# Mutations in a minibinder against Legionella RNA 2',3'-cyclic phosphodiesterase

The target was RNA 2',3'-cyclic phosphodiesterase from Legionella.

Target sequence: MNTIRVFFAIVPPKEIRCHLLTVLQFLKQEMPGDYIRWVDIENLHITLHFIAQFRINDLALVSKRVSNALKDIPCFQLDLGPVEWFPSLRHPKILSLNVEPHDFLAKFVSIITQSFDFLNYPIESRSFRGHMTLARVHYQQKQQKLLSQFELGEIPPMTVDKIYFIESKPGQKRSTYTTLTEFQLLKTGQGK

Starting binder sequence: SELVERGKELADALEENTSDEAYERLKEFLKNAIERVKRSGGSEEELEILRFMLIAARYEYQQ

Computed backbone of the complex, before any changes:
Amino acid sequence: MNTIRVFFAIVPPKEIRCHLLTVLQFLKQEMPGDYIRWVDIENLHITLHFIAQFRINDLALVSKRVSNALKDIPCFQLDLGPVEWFPSLRHPKILSLNVEPHDFLAKFVSIITQSFDFLNYPIESRSFRGHMTLARVHYQQKQQKLLSQFELGEIPPMTVDKIYFIESKPGQKRSTYTTLTEFQLLKTGQGK
Amino acid sequence: SELVERGKELADALEENTSDEAYERLKEFLKNAIERVKRSGGSEEELEILRFMLIAARYEYQQ
Repeated sequence: MNTIRVFFAIVPPKEIRCHLLTVLQFLKQEMPGDYIRWVDIENLHITLHFIAQFRINDLALVSKRVSNALKDIPCFQLDLGPVEWFPSLRHPKILSLNVEPHDFLAKFVSIITQSFDFLNYPIESRSFRGHMTLARVHYQQKQQKLLSQFELGEIPPMTVDKIYFIESKPGQKRSTYTTLTEFQLLKTGQGK
Repeated sequence: SELVERGKELADALEENTSDEAYERLKEFLKNAIERVKRSGGSEEELEILRFMLIAARYEYQQ
């Protein structure tokens, strides 16, 4: 069976990316060394829904169904921050940027997944956690200092006007991302 | 513990080359390790570490 790894995502627009780059540069200066694997700025994203074994033959149908589901949904804003360790400060594995509101995003994810639920892809039973992964810590690295508090400048609210459908190709040390489809949300209020 | 250290080795392998096989191996190992520790009366600290490793493995795999 021909399957690929895919996910639906929000990708930060250019103006937000500039702020994220500043955040990453600061964090890299505070935690230098090779014990942290940083996500490249062009790969930063908010995963909405991941499908490990997406059947390639479903691409056109899923794209059409999701497009129809999203075309009348207005653009919206998300709040980014704070930066925190996940799963916890005592078990710091993933450096994560929190994304709010979680409940709105969970409902948004449901709109996407319900549009193709008849295709019987596995259902996510866990609560949705809005986040953006910034970095990962290696388990087998020598002990190094990690920040426990993050005093970073505020990131302005992020306007979301489109959703990406992305293929993740596994590679050595990192995945390569290819956009398969983009879904535009409804522009309202501002006009231009 | 030996189970935690073995889990870390499998997690590092997944991080070096993400694959369905590497993830299933790690996931299966961690689930079995958690059950073994629960059954033998192992420490809550060891259980917490193994459970967090399972959560982190999913995040790694879903990238």

All structures and binding effects described here were predicted by computation, and none was measured.

## Trial 1: Q62->P

The mutation Q62->P, in the binder's C-terminal loop, was predicted to impair binding severely. The glutamine had rested against target F50, whereas the proline variant could not be placed reliably on the target. Proline restricts the backbone and lacks an amide hydrogen, so it may have distorted the tail. The starting design remained the baseline.

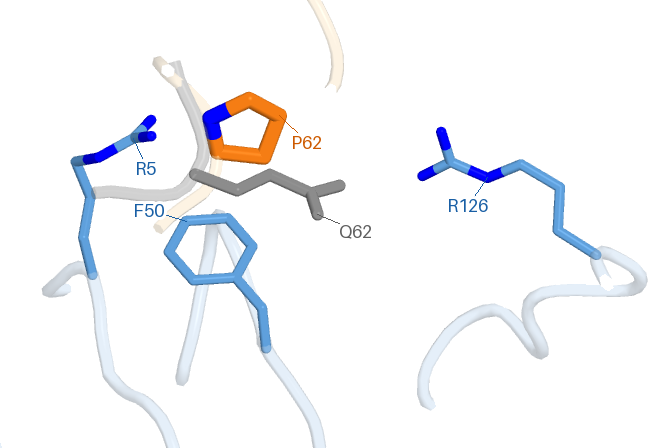
Binder Q62->P, with the old side chain in gray, the new one in orange, and target R5, F50 and R126 in blue. Dashes in these pictures mark polar contacts in a single prediction; the discussion ignores those that don't recur across predictions.

## Trial 2: E9->A

The predicted effect of E9->A, in helix 1, was neutral, and the mutation was not kept. Glutamate and alanine both only grazed target Q140, suggesting that the charge and length of this side chain mattered little to the interface.

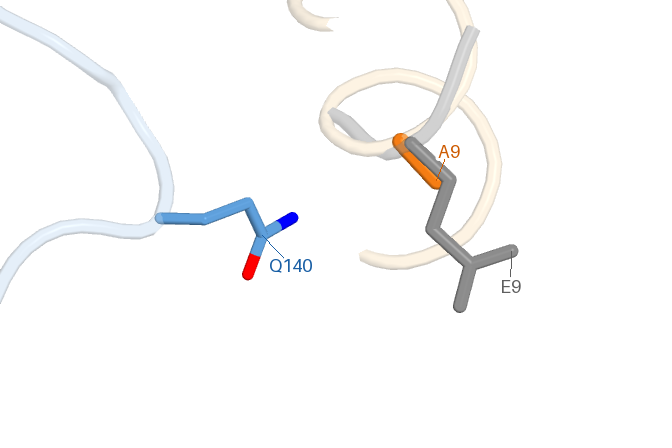
Binder E9->A beside target Q140.

## Trial 3: Q62->E

Q62->E, in the terminal loop, was predicted to improve binding and entered the baseline. Glutamate lay against target F50 as glutamine had, while binder Y61 stopped packing against target R5. These contacts did not explain the gain. A negative charge may have suited the nearby target R5 and R126, although no new salt bridge appeared.

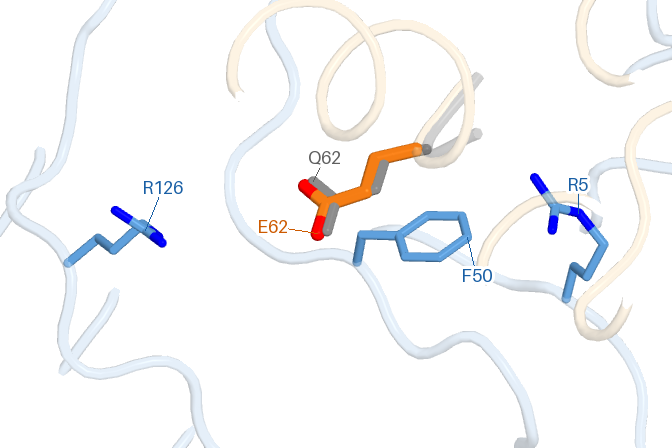
Binder Q62->E with target R5, F50 and R126.

## Trial 4: E48->V

In helix 3, E48->V had a strongly negative predicted effect and was discarded. The glutamate had formed a salt bridge with target R90 and leaned on target H91. Valine, short and uncharged, lost the bridge and scarcely reached the histidine, so both reach and polarity probably mattered.

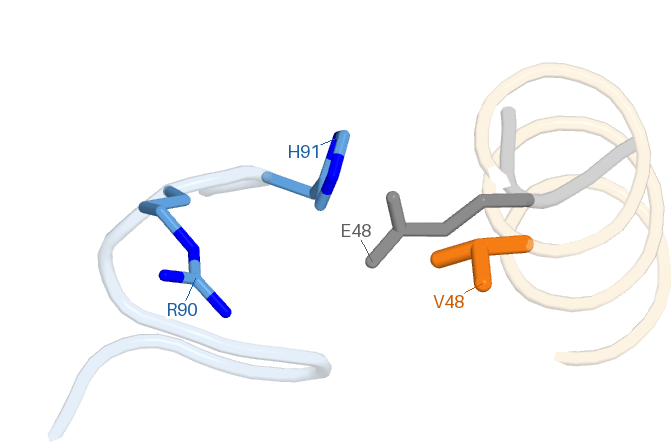
Binder E48->V near target R90 and H91.

## Trial 5: E48->F

E48->F, at the same helix 3 position, was far inferior to the baseline by the score and was also rejected. Phenylalanine could not reproduce the glutamate's salt bridge with target R90, and no dependable bound arrangement emerged. Hydrophobic bulk was apparently a poor substitute for the acid, though the structural cause remained uncertain.

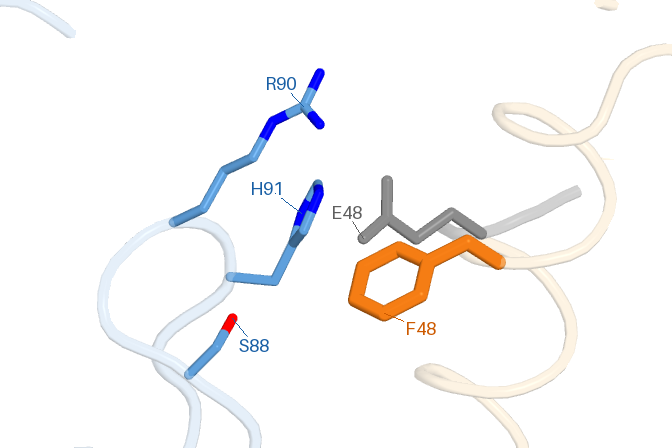
Binder E48->F with target S88, R90 and H91.

## Trial 6: Y59->Q

The helix 3 mutation Y59->Q was predicted to impair binding, and tyrosine was retained. It had packed against target F86, I94, R129 and H131 and hydrogen-bonded to R129. Glutamine kept only the I94 packing and formed hydrogen bonds to target H131 and T133, while binder A56 lost contact with target K93. The new polar bonds seemingly did not compensate for the broad surface of the ring.

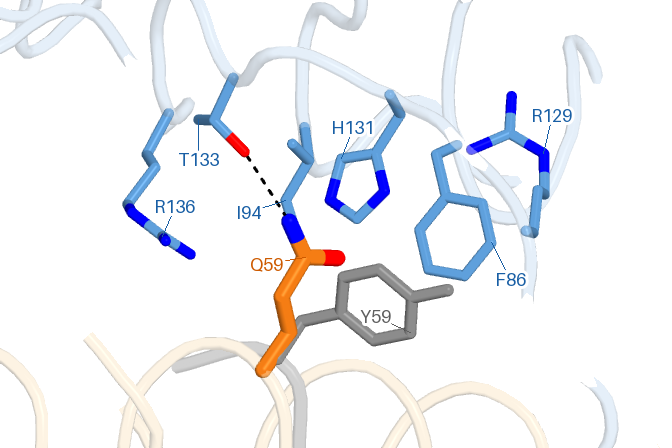
Binder Y59->Q among target F86, I94, R129, H131, T133 and R136.

## Trial 7: E62->I

A large negative effect was predicted for E62->I in the terminal loop, so glutamate stayed. Isoleucine still touched target F50, but contacts shifted elsewhere. Binder D20 and Y59 lost their hydrogen bonds to target Q53 and R129, respectively, while binder D12 gained one to the backbone of target Y139. A flexible polar residue may have fitted this basic neighborhood better than a branched hydrocarbon.

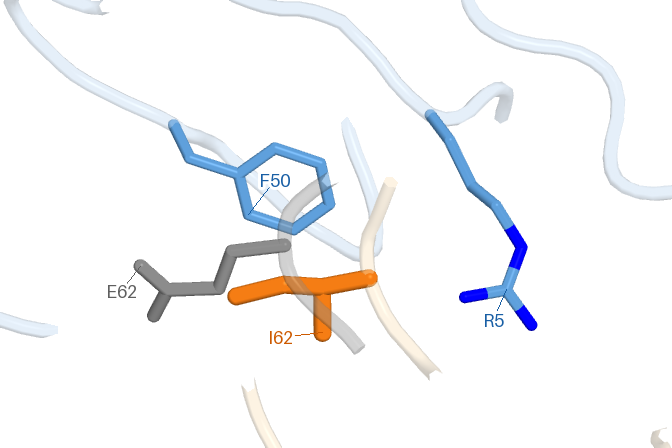
Binder E62->I beside target R5 and F50.

## Trial 8: Y61->D

Y61->D, at the end of helix 3, was predicted to impair binding greatly and was dropped. Aspartate preserved the backbone hydrogen bond to target R5 and added a salt bridge to it, but gave up the tyrosine's packing against target A52. Binder Q63 also lost its backbone bond to target R5 and its packing against target R136. The new charge pair was probably outweighed by the missing ring and the disturbed tail.

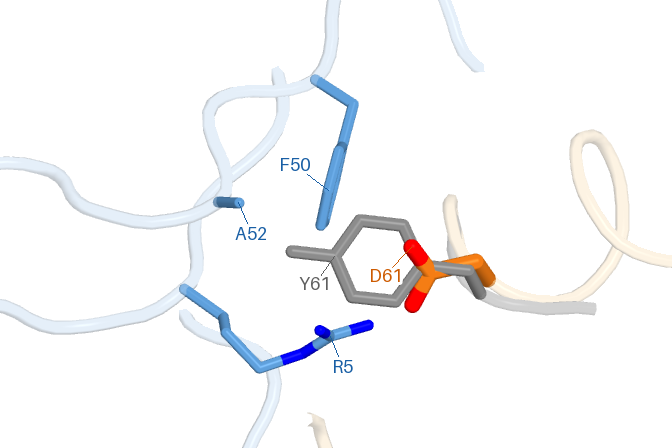
Binder Y61->D with target R5, F50 and A52.

## Trial 9: I55->Q

I55->Q, in helix 3, was about level with the baseline by the score and was not adopted. Glutamine covered target F86 and P87 as isoleucine had, perhaps through its methylene groups. Elsewhere, new contacts from binder D12 to target H138 and Y139 may have offset losses that included the salt bridge from binder E15 to target R37.

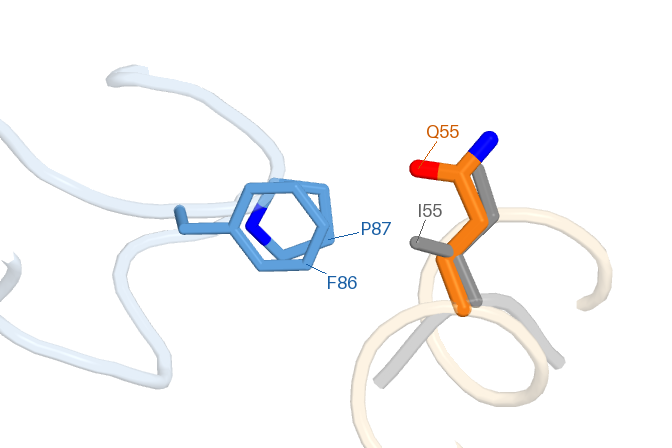
Binder I55->Q beside target F86 and P87.

## Trial 10: E48->H

The predicted effect of E48->H in helix 3 was negative, and the baseline stood. Histidine lost the salt bridge to target R90 but stayed against target H91 and hydrogen-bonded to it. Farther along the helix, binder I55 and Y59 lost their packing against target F86 and H131, respectively. The polar contact may explain why histidine cost less than valine or phenylalanine.

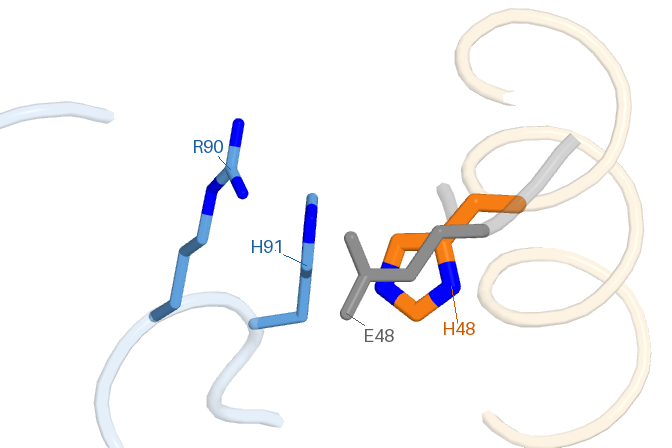
Binder E48->H with target R90 and H91.

## Trial 11: F52->E

F52->E, in helix 3, was superior by the score and was carried forward. Phenylalanine had lain against target P87, S88 and H91. Glutamate kept the P87 contact and hydrogen-bonded to S88 and H91, suggesting that this partly polar loop preferred a hydrogen-bond acceptor to a nonpolar ring. Binder D12 also gained contacts with target K93, H138 and Y139, which may have contributed, although binder Y59 lost its hydrogen bond to target R129.

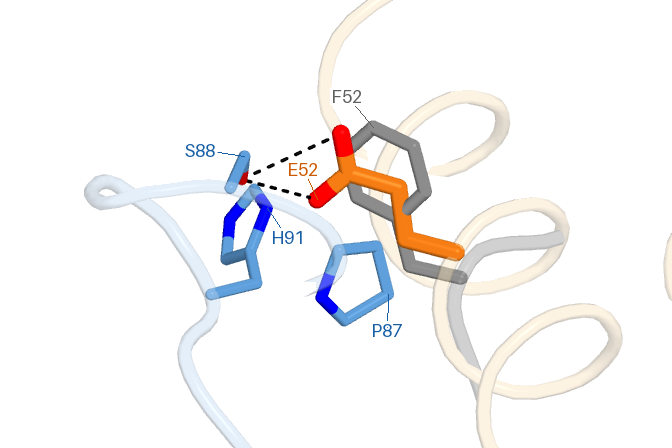
Binder F52->E near target P87, S88 and H91.

## Trial 12: E5->K

The charge reversal E5->K, in helix 1, left predicted binding essentially unchanged and was not kept. Glutamate had only brushed target Q140, and lysine found no persistent partner. The position probably lay too far toward the edge of the interface for its charge to matter.

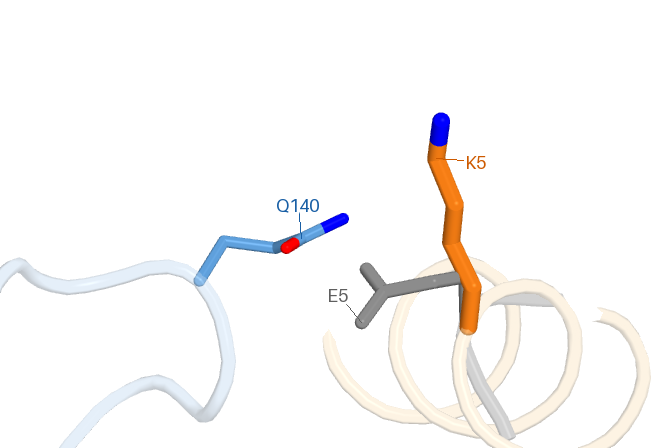
Binder E5->K with target Q140.

## Trial 13: E60->R

E60->R, in helix 3, had a neutral predicted effect, and the baseline was retained. Glutamate had packed against target K93 and R136 and formed a salt bridge with the latter. Arginine stayed against R136, bringing like charges together. New salt bridges from binder E15 to target R136 and from binder E16 to target R37 may have compensated for the expected repulsion.

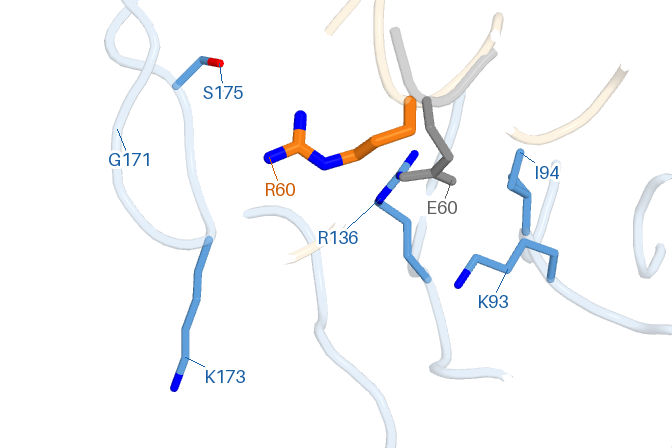
Binder E60->R among target K93, I94, R136, G171, K173 and S175.

## Trial 14: I49->F

For I49->F in helix 3, the predicted effect was positive, and the variant became the baseline. Both side chains rested on target H91, but a flat aromatic ring may have matched the imidazole better. Elsewhere, binder E16 and D20 gained salt bridges with target R37 and R5, respectively, while binder D12 and E15 lost theirs with target K93. The contacts did not establish whether the benefit was local or came from this rearrangement.

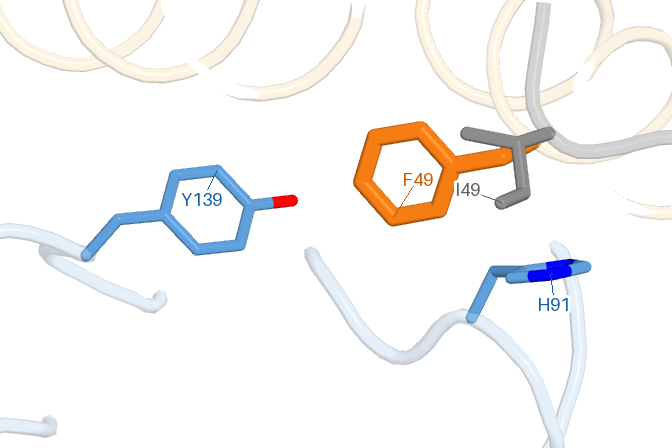
Binder I49->F with target H91 and Y139.

## Trial 15: Y59->L

Y59->L, in helix 3, was inferior by the score and was set aside. Leucine preserved the tyrosine's contacts with target F86 and H131 but touched target I94 in place of R129. Binder E60 lost its salt bridge to target K93, and binder Y61 its packing against target F50. Together with the glutamine result, this suggested that the site favored a large aromatic side chain over a smaller polar or aliphatic one.

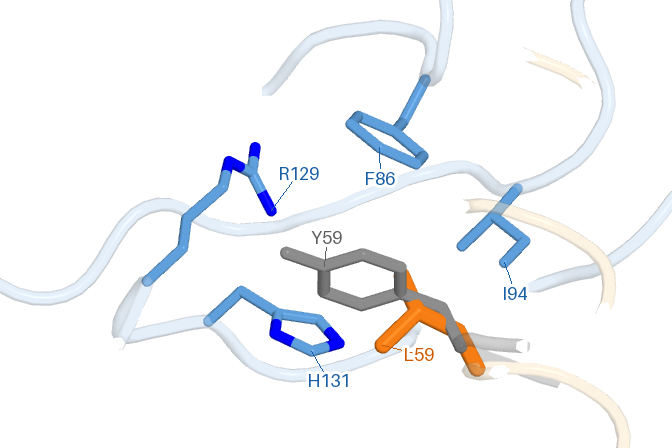
Binder Y59->L among target F86, I94, R129 and H131.

## Trial 16: Q63->Y

At the binder's C terminus, Q63->Y was predicted to impair binding sharply and was rejected. Glutamine had hydrogen-bonded to target R5 and S168 through its backbone and to target T133 and R136 through its side chain. Tyrosine exchanged all of these for packing against target T47 and H131. Its bulk probably displaced the terminus from this polar network.

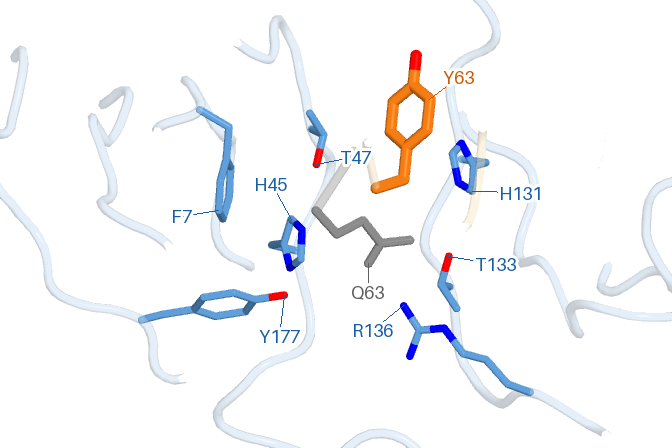
Binder Q63->Y among target F7, H45, T47, H131, T133, R136 and Y177.

## Trial 17: E15->H

E15->H, in helix 1, was comparable to the baseline by the score and was not carried forward. Glutamate had formed a salt bridge with target R37 and a hydrogen bond with target H138. Histidine instead made a backbone hydrogen bond to R37 and nestled against target R37, R136, V137 and H138. Broader packing may have balanced the lost charge pair.

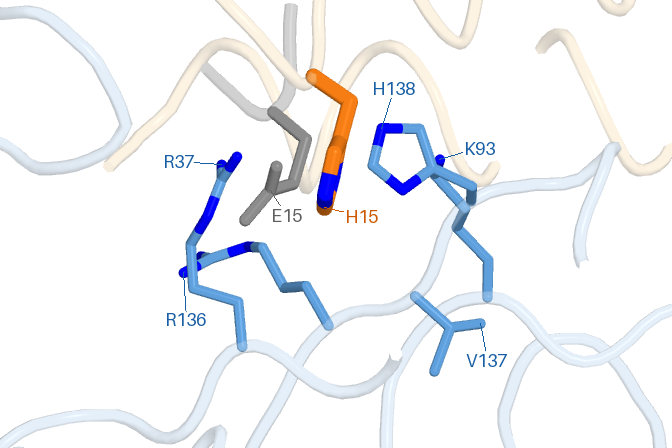
Binder E15->H with target R37, K93, R136, V137 and H138.

## The design with Q62->E, F52->E and I49->F

The best design combined Q62->E, F52->E and I49->F. It was far superior to the starting design by the score, and its interface was predicted with confidence.

Final binder sequence: SELVERGKELADALEENTSDEAYERLKEFLKNAIERVKRSGGSEEELEFLREMLIAARYEYEQ

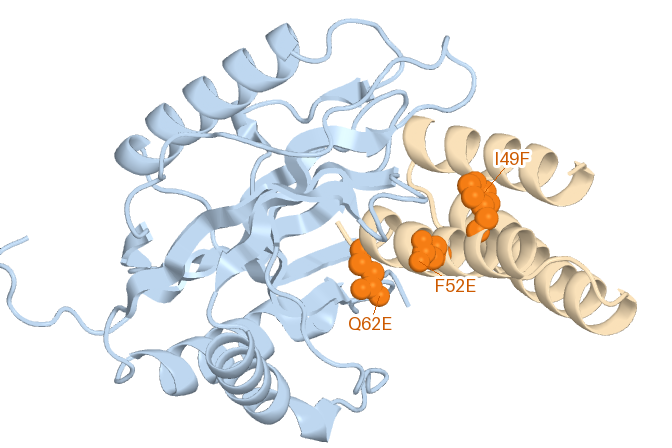
The final complex, with the target in pale blue, the binder in pale orange, and side chains that differ from the start as orange spheres.

## What the predictions favored

Binder helix 3 and the tail held the positions most sensitive to mutation. Facing the target loop from P87 to H91, the predictions favored glutamate at binder positions 48 and 52 and phenylalanine at 49. Valine, phenylalanine and histidine were all disfavored at 48. The reason may extend beyond its salt bridge, since binder E45 was the partner of target R90 in the final model.

Toward the binder's C terminus, the predictions favored tyrosine at 59, against target F86, R129 and H131, and at 61, against target R5, F50 and A52. Binder position 62 did best with glutamate, and 63 with a glutamine that hydrogen-bonded through both backbone and side chain. The mutations to avoid were glutamine or leucine at 59, aspartate at 61, proline or isoleucine at 62, and tyrosine at 63.

In binder helix 1, K8, A11 and D12 covered target Y139, while E15 and E16 paired with target R37. Binder positions 5, 9, 15, 55 and 60 each tolerated the one mutation tried. Overall, the predictions favored a binder that met this target's basic and polar groups with flexible acidic side chains, kept aromatic packing at 49, 59 and 61, and left the hydrogen bonds of its tail intact.